# Side-chain changes in a minibinder against a DUF4410 domain-containing protein

The surface covered by the binder combined a largely nonpolar helix, a neighbouring group of strands, and loops bearing both aromatic and polar side chains. It belonged to the target, a DUF4410 domain-containing protein from Pseudomonadota. The binder was an 80-residue minibinder with three helices.

Target sequence: MKKLAISMLVAVALTGCASSPSRPVEEPLSLKLNGTAVEVQQSIEEYMLRRGLGYKVESATDRSIVFKTACSNIPQVAGFKCGLIMMAVGNSRWDGPYAVVTFRTADIRGVVTVSGSAEWCATNAFGKTNCMPNGAAADMNDLLRSIDSNYKATAVTSR

Starting binder sequence: MKRFRFLTDDDFRRLYRYARRPFRRYSREDDRLYRRAERYGGRGIARRLKRAQERLERRFKRYLGPNQDNIRRYVRKLRI

The two are predicted to dock like this:
Amino acid sequence: MKKLAISMLVAVALTGCASSPSRPVEEPLSLKLNGTAVEVQQSIEEYMLRRGLGYKVESATDRSIVFKTACSNIPQVAGFKCGLIMMAVGNSRWDGPYAVVTFRTADIRGVVTVSGSAEWCATNAFGKTNCMPNGAAADMNDLLRSIDSNYKATAVTSR
Amino acid sequence: MKRFRFLTDDDFRRLYRYARRPFRRYSREDDRLYRRAERYGGRGIARRLKRAQERLERRFKRYLGPNQDNIRRYVRKLRI
Repeated sequence: MKKLAISMLVAVALTGCASSPSRPVEEPLSLKLNGTAVEVQQSIEEYMLRRGLGYKVESATDRSIVFKTACSNIPQVAGFKCGLIMMAVGNSRWDGPYAVVTFRTADIRGVVTVSGSAEWCATNAFGKTNCMPNGAAADMNDLLRSIDSNYKATAVTSR
Repeated sequence: MKRFRFLTDDDFRRLYRYARRPFRRYSREDDRLYRRAERYGGRGIARRLKRAQERLERRFKRYLGPNQDNIRRYVRKLRI
């Protein structure tokens, strides 16, 4: 009887159950890649394009590259989850919510340190942009590990 | 009581369906306020309409109440 109290106590009849995969907590990964920031950013861009999720470069500097895609382009999120993202961000524009993925590329003497962050964003009719962090380090670390593998597979370094 | 609840994808789908119509109404009213601000062009009128939009936004967030925090926790785990 009392063992069901936890499962029966839901804010607005809602419970987050372990039926969906809950990723283990990970420390944020940072890559160290041999090359220049430009070479690393080009490889990141090539990989992000290949994901087939509609990511496009929003901006790039010698220290960062930023990608953006519409929420509707991400199949696991398209539909009602995009609507929930709009509500969570607290904004209303019919352009819909979008993902922003940022890779920071610090080049020190031919070694580029790469870190990543992600946000859900939406912009209202008055041009106000609200963002919230996507906080799953494990998912970002998976992305960084894929970037690492792709960069090393395409490098012609004989070391 | 309701502080010890577990939320599933189906629970969040139901929450979306519950809030979808009020959210669409909020979105249309926001766009209507912007168009009036653009049409009138006057800085004073445009500023008042922007403040009205900000009040509208706060009203919708209050409507969601504790559900907004649950939604935020849910969506921050979605894959990018």

All structures were computed, and every statement about binding is a prediction drawn from a modelled interface, not a measurement. In each round, a script applied changes to the best design so far, called the reference.

## Helix 1, helix 3 and the terminal loops

Round 1 combined R14S and L33F, both in binder helix 1, and relative to the reference these greatly weakened the predicted association. Binder Arg14 had made no lasting contact, whereas Leu33 had rested against target Phe126. The variant could not be placed reliably on the target. A rigid ring may have fitted poorly beside Phe126, although losing the arginine could also have mattered.

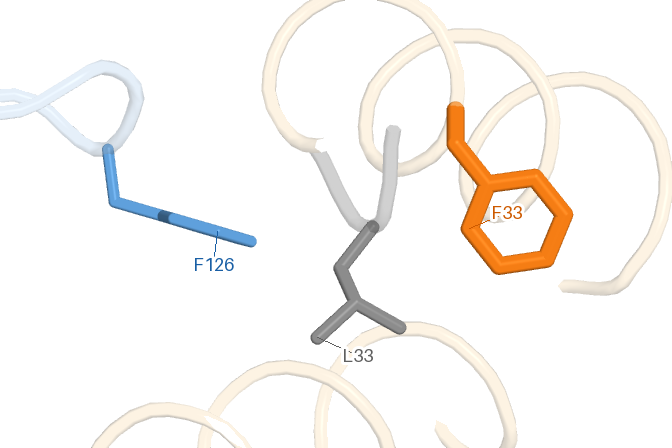
L33F beside target Phe126, superposed on the earlier pose, with the old side chain in gray, the new one in orange and target residues in blue. These views use one predicted model apiece and draw its polar contacts as dashes; the discussion ignores those that don't recur across predictions.

Round 2 paired K2R, in the N-terminal loop, with R72Y, in helix 3, and gave essentially no change in predicted affinity. Binder position 2 stayed clear of the target. Arg72 had lain against target Ala88 and Met132 and hydrogen-bonded to the Ala88 backbone, while tyrosine kept only Met132. The binder shifted and its Lys61 bonded to that backbone instead, possibly compensating. The reference was retained.

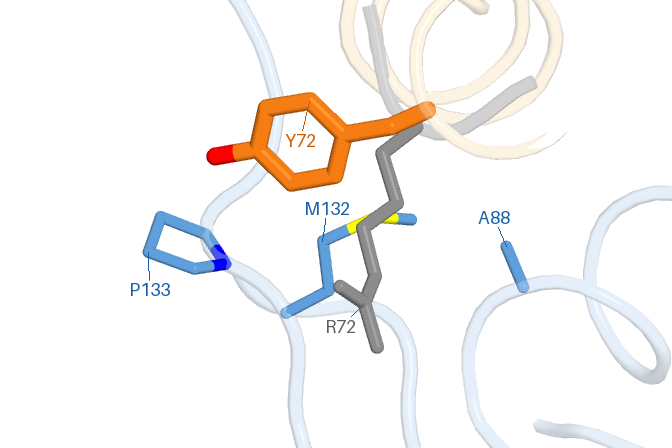
R72Y with target Ala88, Met132 and Pro133.

Introduced in round 3, the helix 1 changes Y16M and Y26L produced a large loss in predicted binding. Binder Tyr16 had spread across target Phe80, Gly83, Leu84 and Met87, while Tyr26 only grazed target Asn91. No dependable binding mode emerged. Glycine leaves a shallow patch on a helix that a flat ring can cover well, so Tyr16 was the likelier loss, though it was not tested alone.

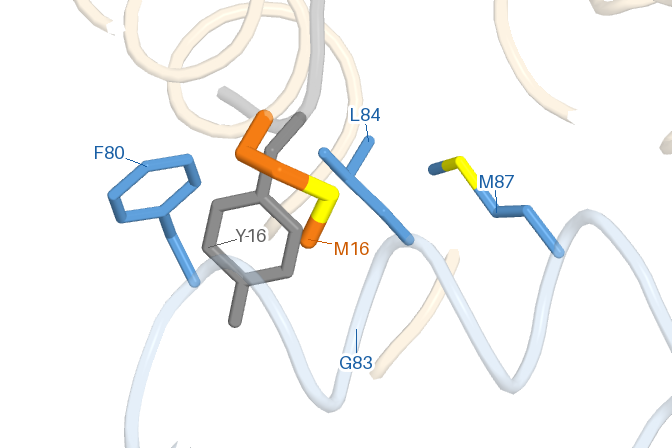
Y16M with target Phe80, Gly83, Leu84 and Met87.

Round 4 indicated that if L7I, A19R, F23L and R79I were made, binding would probably be severely compromised. In binder helix 1, Ala19 had touched target Met87, and Phe23 had covered target Met86, Met87 and Asn91. In the terminal loops, binder Leu7 had met target Gly16, and Arg79 had brushed a patch including target Trp120 and Asp139. The variant's position was uncertain. A long, charged arginine beside the nonpolar Met87 was one plausible cause.

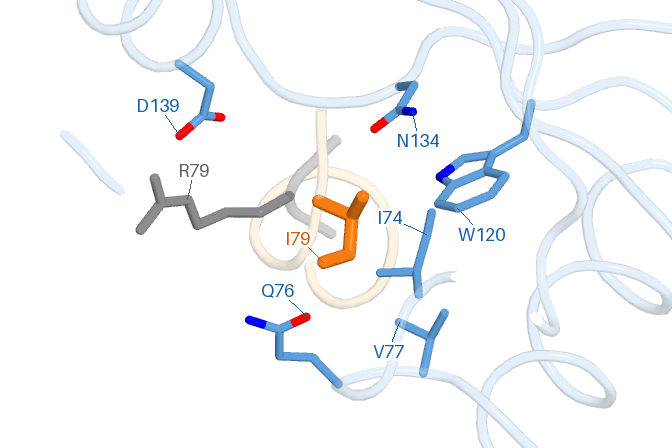
R79I with target Ile74, Val77, Trp120 and Asp139.

In round 5, the binder bearing R5E, D9P, R28L and K77L was predicted to underperform the reference by a wide margin. Binder Arg5 (N-terminal loop) had skimmed target Leu14 and Thr15, Asp9 (helix 1) target Phe80 and Lys81, and Lys77 (helix 3) target Asn134 and Asp139. Arg28 (helix 1) had no stable partner. Such marginal contacts did not explain why no convincing complex was obtained. Reduced positive charge or proline's constraint on the backbone may have contributed.

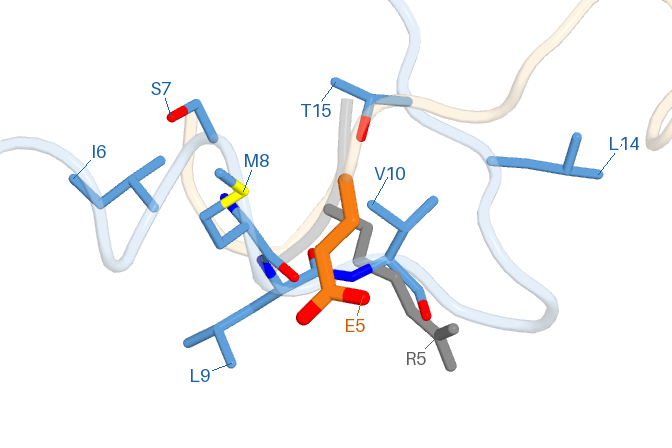
R5E, superposed on the earlier pose, near target Ile6 to Val10, Leu14 and Thr15.

For I71F with L78N, in round 6, the likely result was much worse binding. Ile71, in binder helix 3, had nestled against target Leu84 and Ala88. Leu78, in the binder's C-terminal loop, had contacted target Val77, Lys81 and Ile85, with a backbone hydrogen bond to Asn134. The model settled on no trustworthy arrangement. Phenylalanine may have been the wrong shape for the first site, or asparagine too polar for the second.

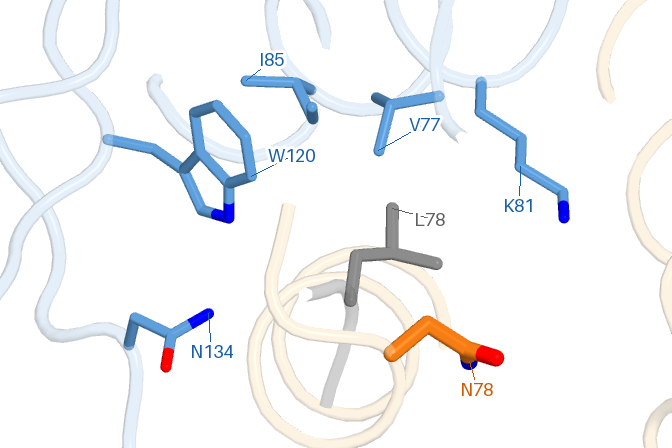
L78N, superposed on the earlier pose, with target Val77, Lys81, Ile85, Trp120 and Asn134.

Round 7 made Q53S, in helix 2, and I71N, in helix 3, which sharply weakened the predicted association relative to the reference. Binder Gln53 had leaned on target Phe126, and Ile71 on target Leu84 and Ala88. This variant also lacked a reliable placement. Together with round 6, it suggested that position 71 suited a medium-sized aliphatic side chain, although both replacements came with another change.

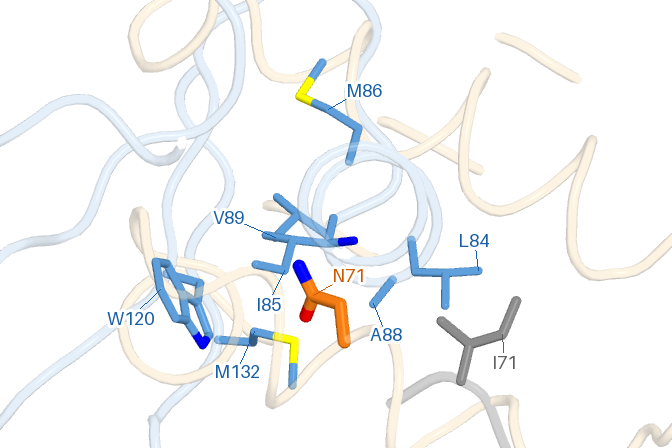
I71N, superposed on the earlier pose, with target Leu84, Ile85, Ala88, Trp120 and Met132.

## Contacts around target Phe126, Met87 and Asn91

The round 8 variant, carrying F6N in the N-terminal loop and Y34A in helix 1, showed a gain in predicted affinity. Binder Phe6 had rested on target Gly16 and Cys17, which asparagine only brushed. Ala34 still reached target Ala125 and Phe126, so the tyrosine ring was unnecessary for that contact and may have hindered close approach. Elsewhere, binder Asp31 gained a hydrogen bond to target Asn91, and binder Arg79 formed a salt bridge with target Asp139 while nearing the like-charged target Arg23. Neither change could be credited alone, and both entered the new reference.

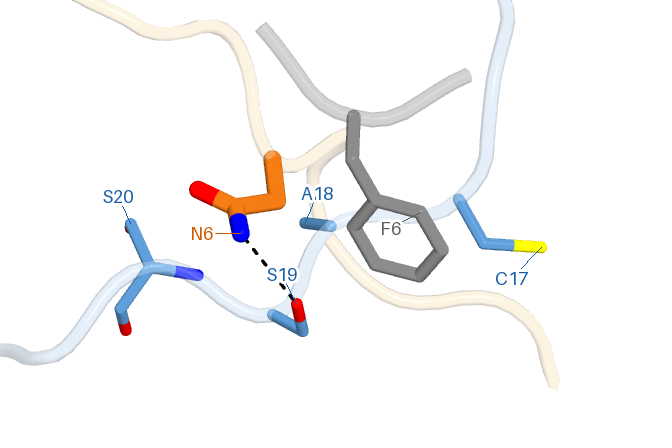
F6N, with the earlier binder superposed on the new pose, near target Cys17, Ala18, Ser19 and Ser20.

Introduced in round 9, N6L, L7T, F23M and R76A produced a gain in predicted binding. Binder loop positions 6 and 7 held no lasting contact afterwards. In helix 1, Met23 kept the phenylalanine's contacts with target Met86 and Met87 and added Gly83, perhaps because a flexible chain followed the target helix more closely. In helix 3, Ala76 gave up the arginine's contact with target Met132 but preserved the backbone hydrogen bonds to Asn134 and Gly135, which need no particular side chain.

Nearby, binder Leu15 replaced Tyr16 and Ala19 against target Met87, and Tyr16 also left target Leu84. Binder Ala37 reached target Phe126, and binder Glu57 formed a salt bridge with target Lys128. All four changes were carried forward, their individual effects unresolved.

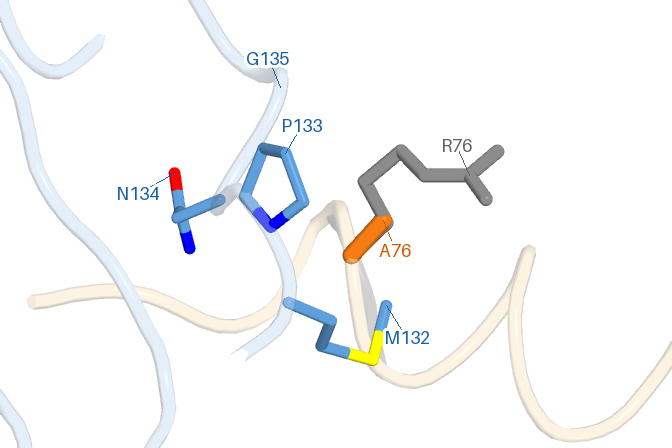
R76A with target Met132, Pro133, Asn134 and Gly135.

According to round 10, if Y26T and S27N were made in helix 1, binding would probably be little affected. Binder Tyr26 had lain against target Asn91, which threonine scarcely reached. Ser27 had hydrogen-bonded to Asn91, whereas asparagine bonded to the backbone of target Ser92. Binder Asp30 also lost its bond to Asn91. This polar loop appeared to accept alternative bonding patterns, and the reference was kept.

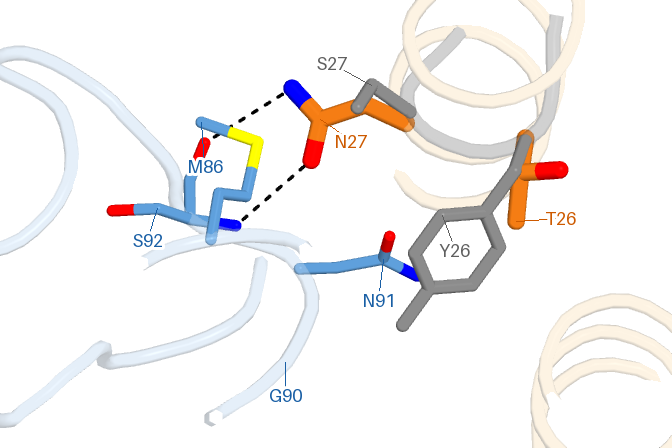
S27N and Y26T with target Met86, Gly90, Asn91 and Ser92.

## The C-terminal segment and the strand face

In round 11, the binder bearing K61Q and I80L was predicted to perform like the reference. In binder helix 2, Gln61 grazed target Met87, where lysine had had no steady partner. At the binder's C-terminus, leucine kept the isoleucine's contacts with target Ala118 and Asn134 and exchanged Val101 for Ala99 and Trp120. Its backbone bond to target Arg51 persisted, that to Tyr55 was lost, and binder Arg79 gained a salt bridge with target Asp142. Either aliphatic isomer seemed acceptable, and neither change was adopted.

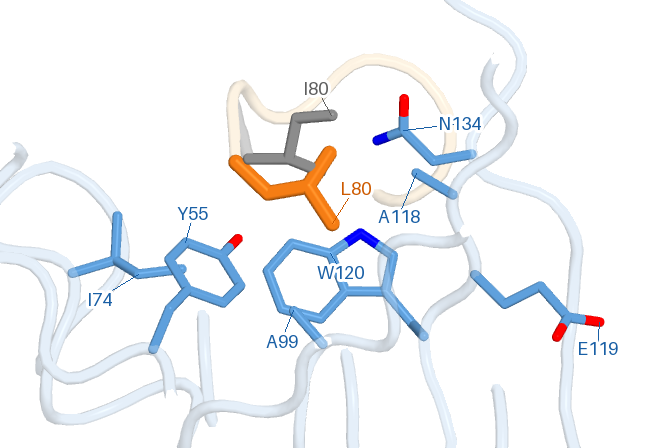
I80L with target Tyr55, Ala99, Ala118, Trp120 and Asn134.

For the helix 3 pair Y74L and V75T, in round 12, the forecast was far poorer binding. Binder Leu74 preserved the tyrosine's contacts with target Lys81 and Leu84. Val75 had sat among target Leu84, Ile85, Ala88, Trp120 and Met132. Of these, threonine retained only Trp120, and instead met Asn134 and hydrogen-bonded to the Gly135 backbone. The binder shifted, and its Arg72 lost the bond to target Ala88. Threonine resembles valine in shape, so a hydroxyl in this nonpolar pocket was the likelier problem, though Y74L may have shared the blame.

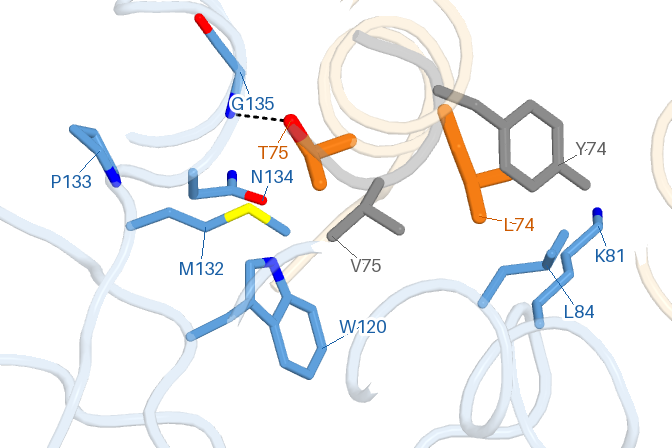
V75T and Y74L with target Lys81, Leu84, Trp120, Met132, Asn134 and Gly135.

Relative to the reference, D30L and I80E in round 13 markedly weakened the predicted association. Asp30, in binder helix 1, had hydrogen-bonded to target Asn91, which a leucine side chain cannot do. The terminal Ile80 had contacted target Val101, Ala118 and Asn134. No well-defined complex was found. Since round 10 had tolerated loss of the Asp30 bond, a charge in the largely nonpolar terminal site was the more suspect change.

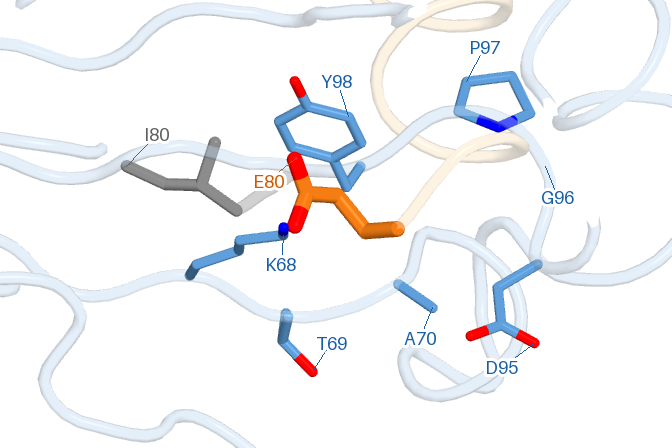
I80E, superposed on the earlier pose, with target Lys68 to Ala70 and Asp95 to Tyr98.

## The protruding loop and the central target helix

The round 14 variant, with A19G, D30A and A34Y in helix 1 and E57V in helix 2, showed a large loss in predicted affinity. Binder position 19 still only skimmed target Met87, but glycine may have loosened the helix. Binder Ala30 lost the bond to target Asn91, as did Ser27, and Val57 could not keep the salt bridge with target Lys128. The restored Tyr34 touched target Ala125 and Phe126, as alanine had. The result agreed with round 8 in suggesting a small residue there, but the lost polar contacts offered another explanation.

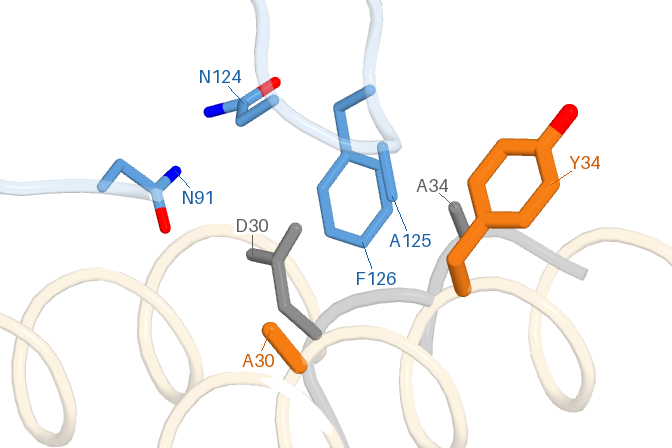
A34Y and D30A with target Asn91, Asn124, Ala125 and Phe126.

Introduced in round 15, Q53A and V75I produced no net change in predicted binding. In binder helix 2, Ala53 still reached target Phe126, suggesting that the glutamine amide was dispensable. In helix 3, Ile75 kept target Leu84, Ile85 and Met132 and the backbone bond to Trp120, although it no longer fitted closely against Ala88 or Trp120. Set beside round 12, this implied that the pocket tolerated extra bulk better than polarity. The reference stayed in place.

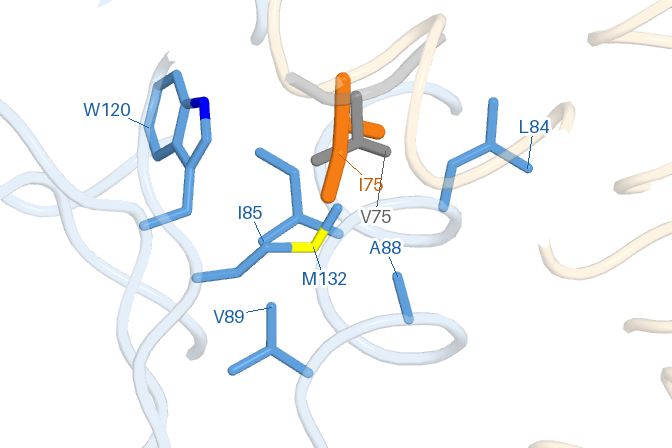
V75I with target Leu84, Ile85, Ala88, Trp120 and Met132.

Round 16 indicated that if D9F, Y16L, A46N and L64Q were made, binding would probably be badly impaired. In binder helix 1, Phe9 traded a salt bridge with target Lys81 for nonpolar contact with Phe80 and Lys81, while Leu16 still met target Phe80 and Gly83. In helix 2, position 46 remained off the interface, and Gln64 stayed against target Met87, adding hydrogen bonds to the Met87 and Ala88 backbone. Binder Met23, Tyr26 and Ile71 lost contact with target Gly83, Asn91 and Leu84, respectively. The new bonds may not have repaid the lost salt bridge and the looser fit.

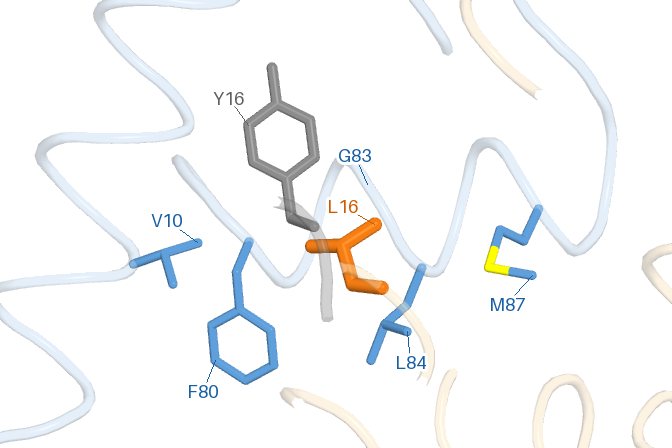
Y16L with target Val10, Phe80, Gly83, Leu84 and Met87.

## The assembled interface

The best design overall was that of round 9, which differed from the start by F6L, L7T, F23M, Y34A and R76A. Its interface was modelled with confidence, and it was predicted to bind far better than the starting binder.

Final binder sequence: MKRFRLTTDDDFRRLYRYARRPMRRYSREDDRLARRAERYGGRGIARRLKRAQERLERRFKRYLGPNQDNIRRYVAKLRI

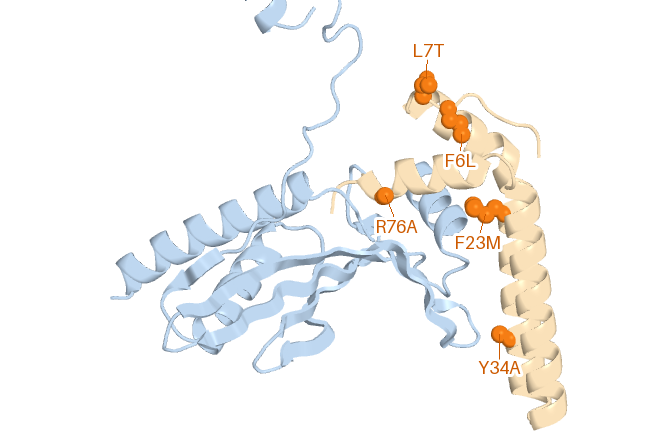
The final complex, with the target in pale blue, the binder in pale orange and side chains that differ from the start as orange spheres.

The predictions favored broad nonpolar coverage of the target helix from Phe80 to Ala88, supplied by binder Phe12, Leu15, Tyr16, Met23, Phe60, Leu64 and Ile71. They also favored aliphatic side chains where that helix met the strands: valine or isoleucine at binder position 75, leucine at 78, and isoleucine or leucine at 80. Binder position 76 bonded through its backbone, so alanine sufficed. Around target Phe126, the preferred design used Leu33 with alanines at 34 and 37.

At the rim, the predictions favored keeping binder Asp9 and Glu57 opposite target Lys81 and Lys128, and polar groups facing the target's Asn91 loop. Changes to avoid, all inferred from combined substitutions, were polar or charged side chains at binder positions 71, 75, 78 and 80, rings at 33, 34 and 71, arginine or glycine at 19, and replacement of Tyr16 by methionine or leucine.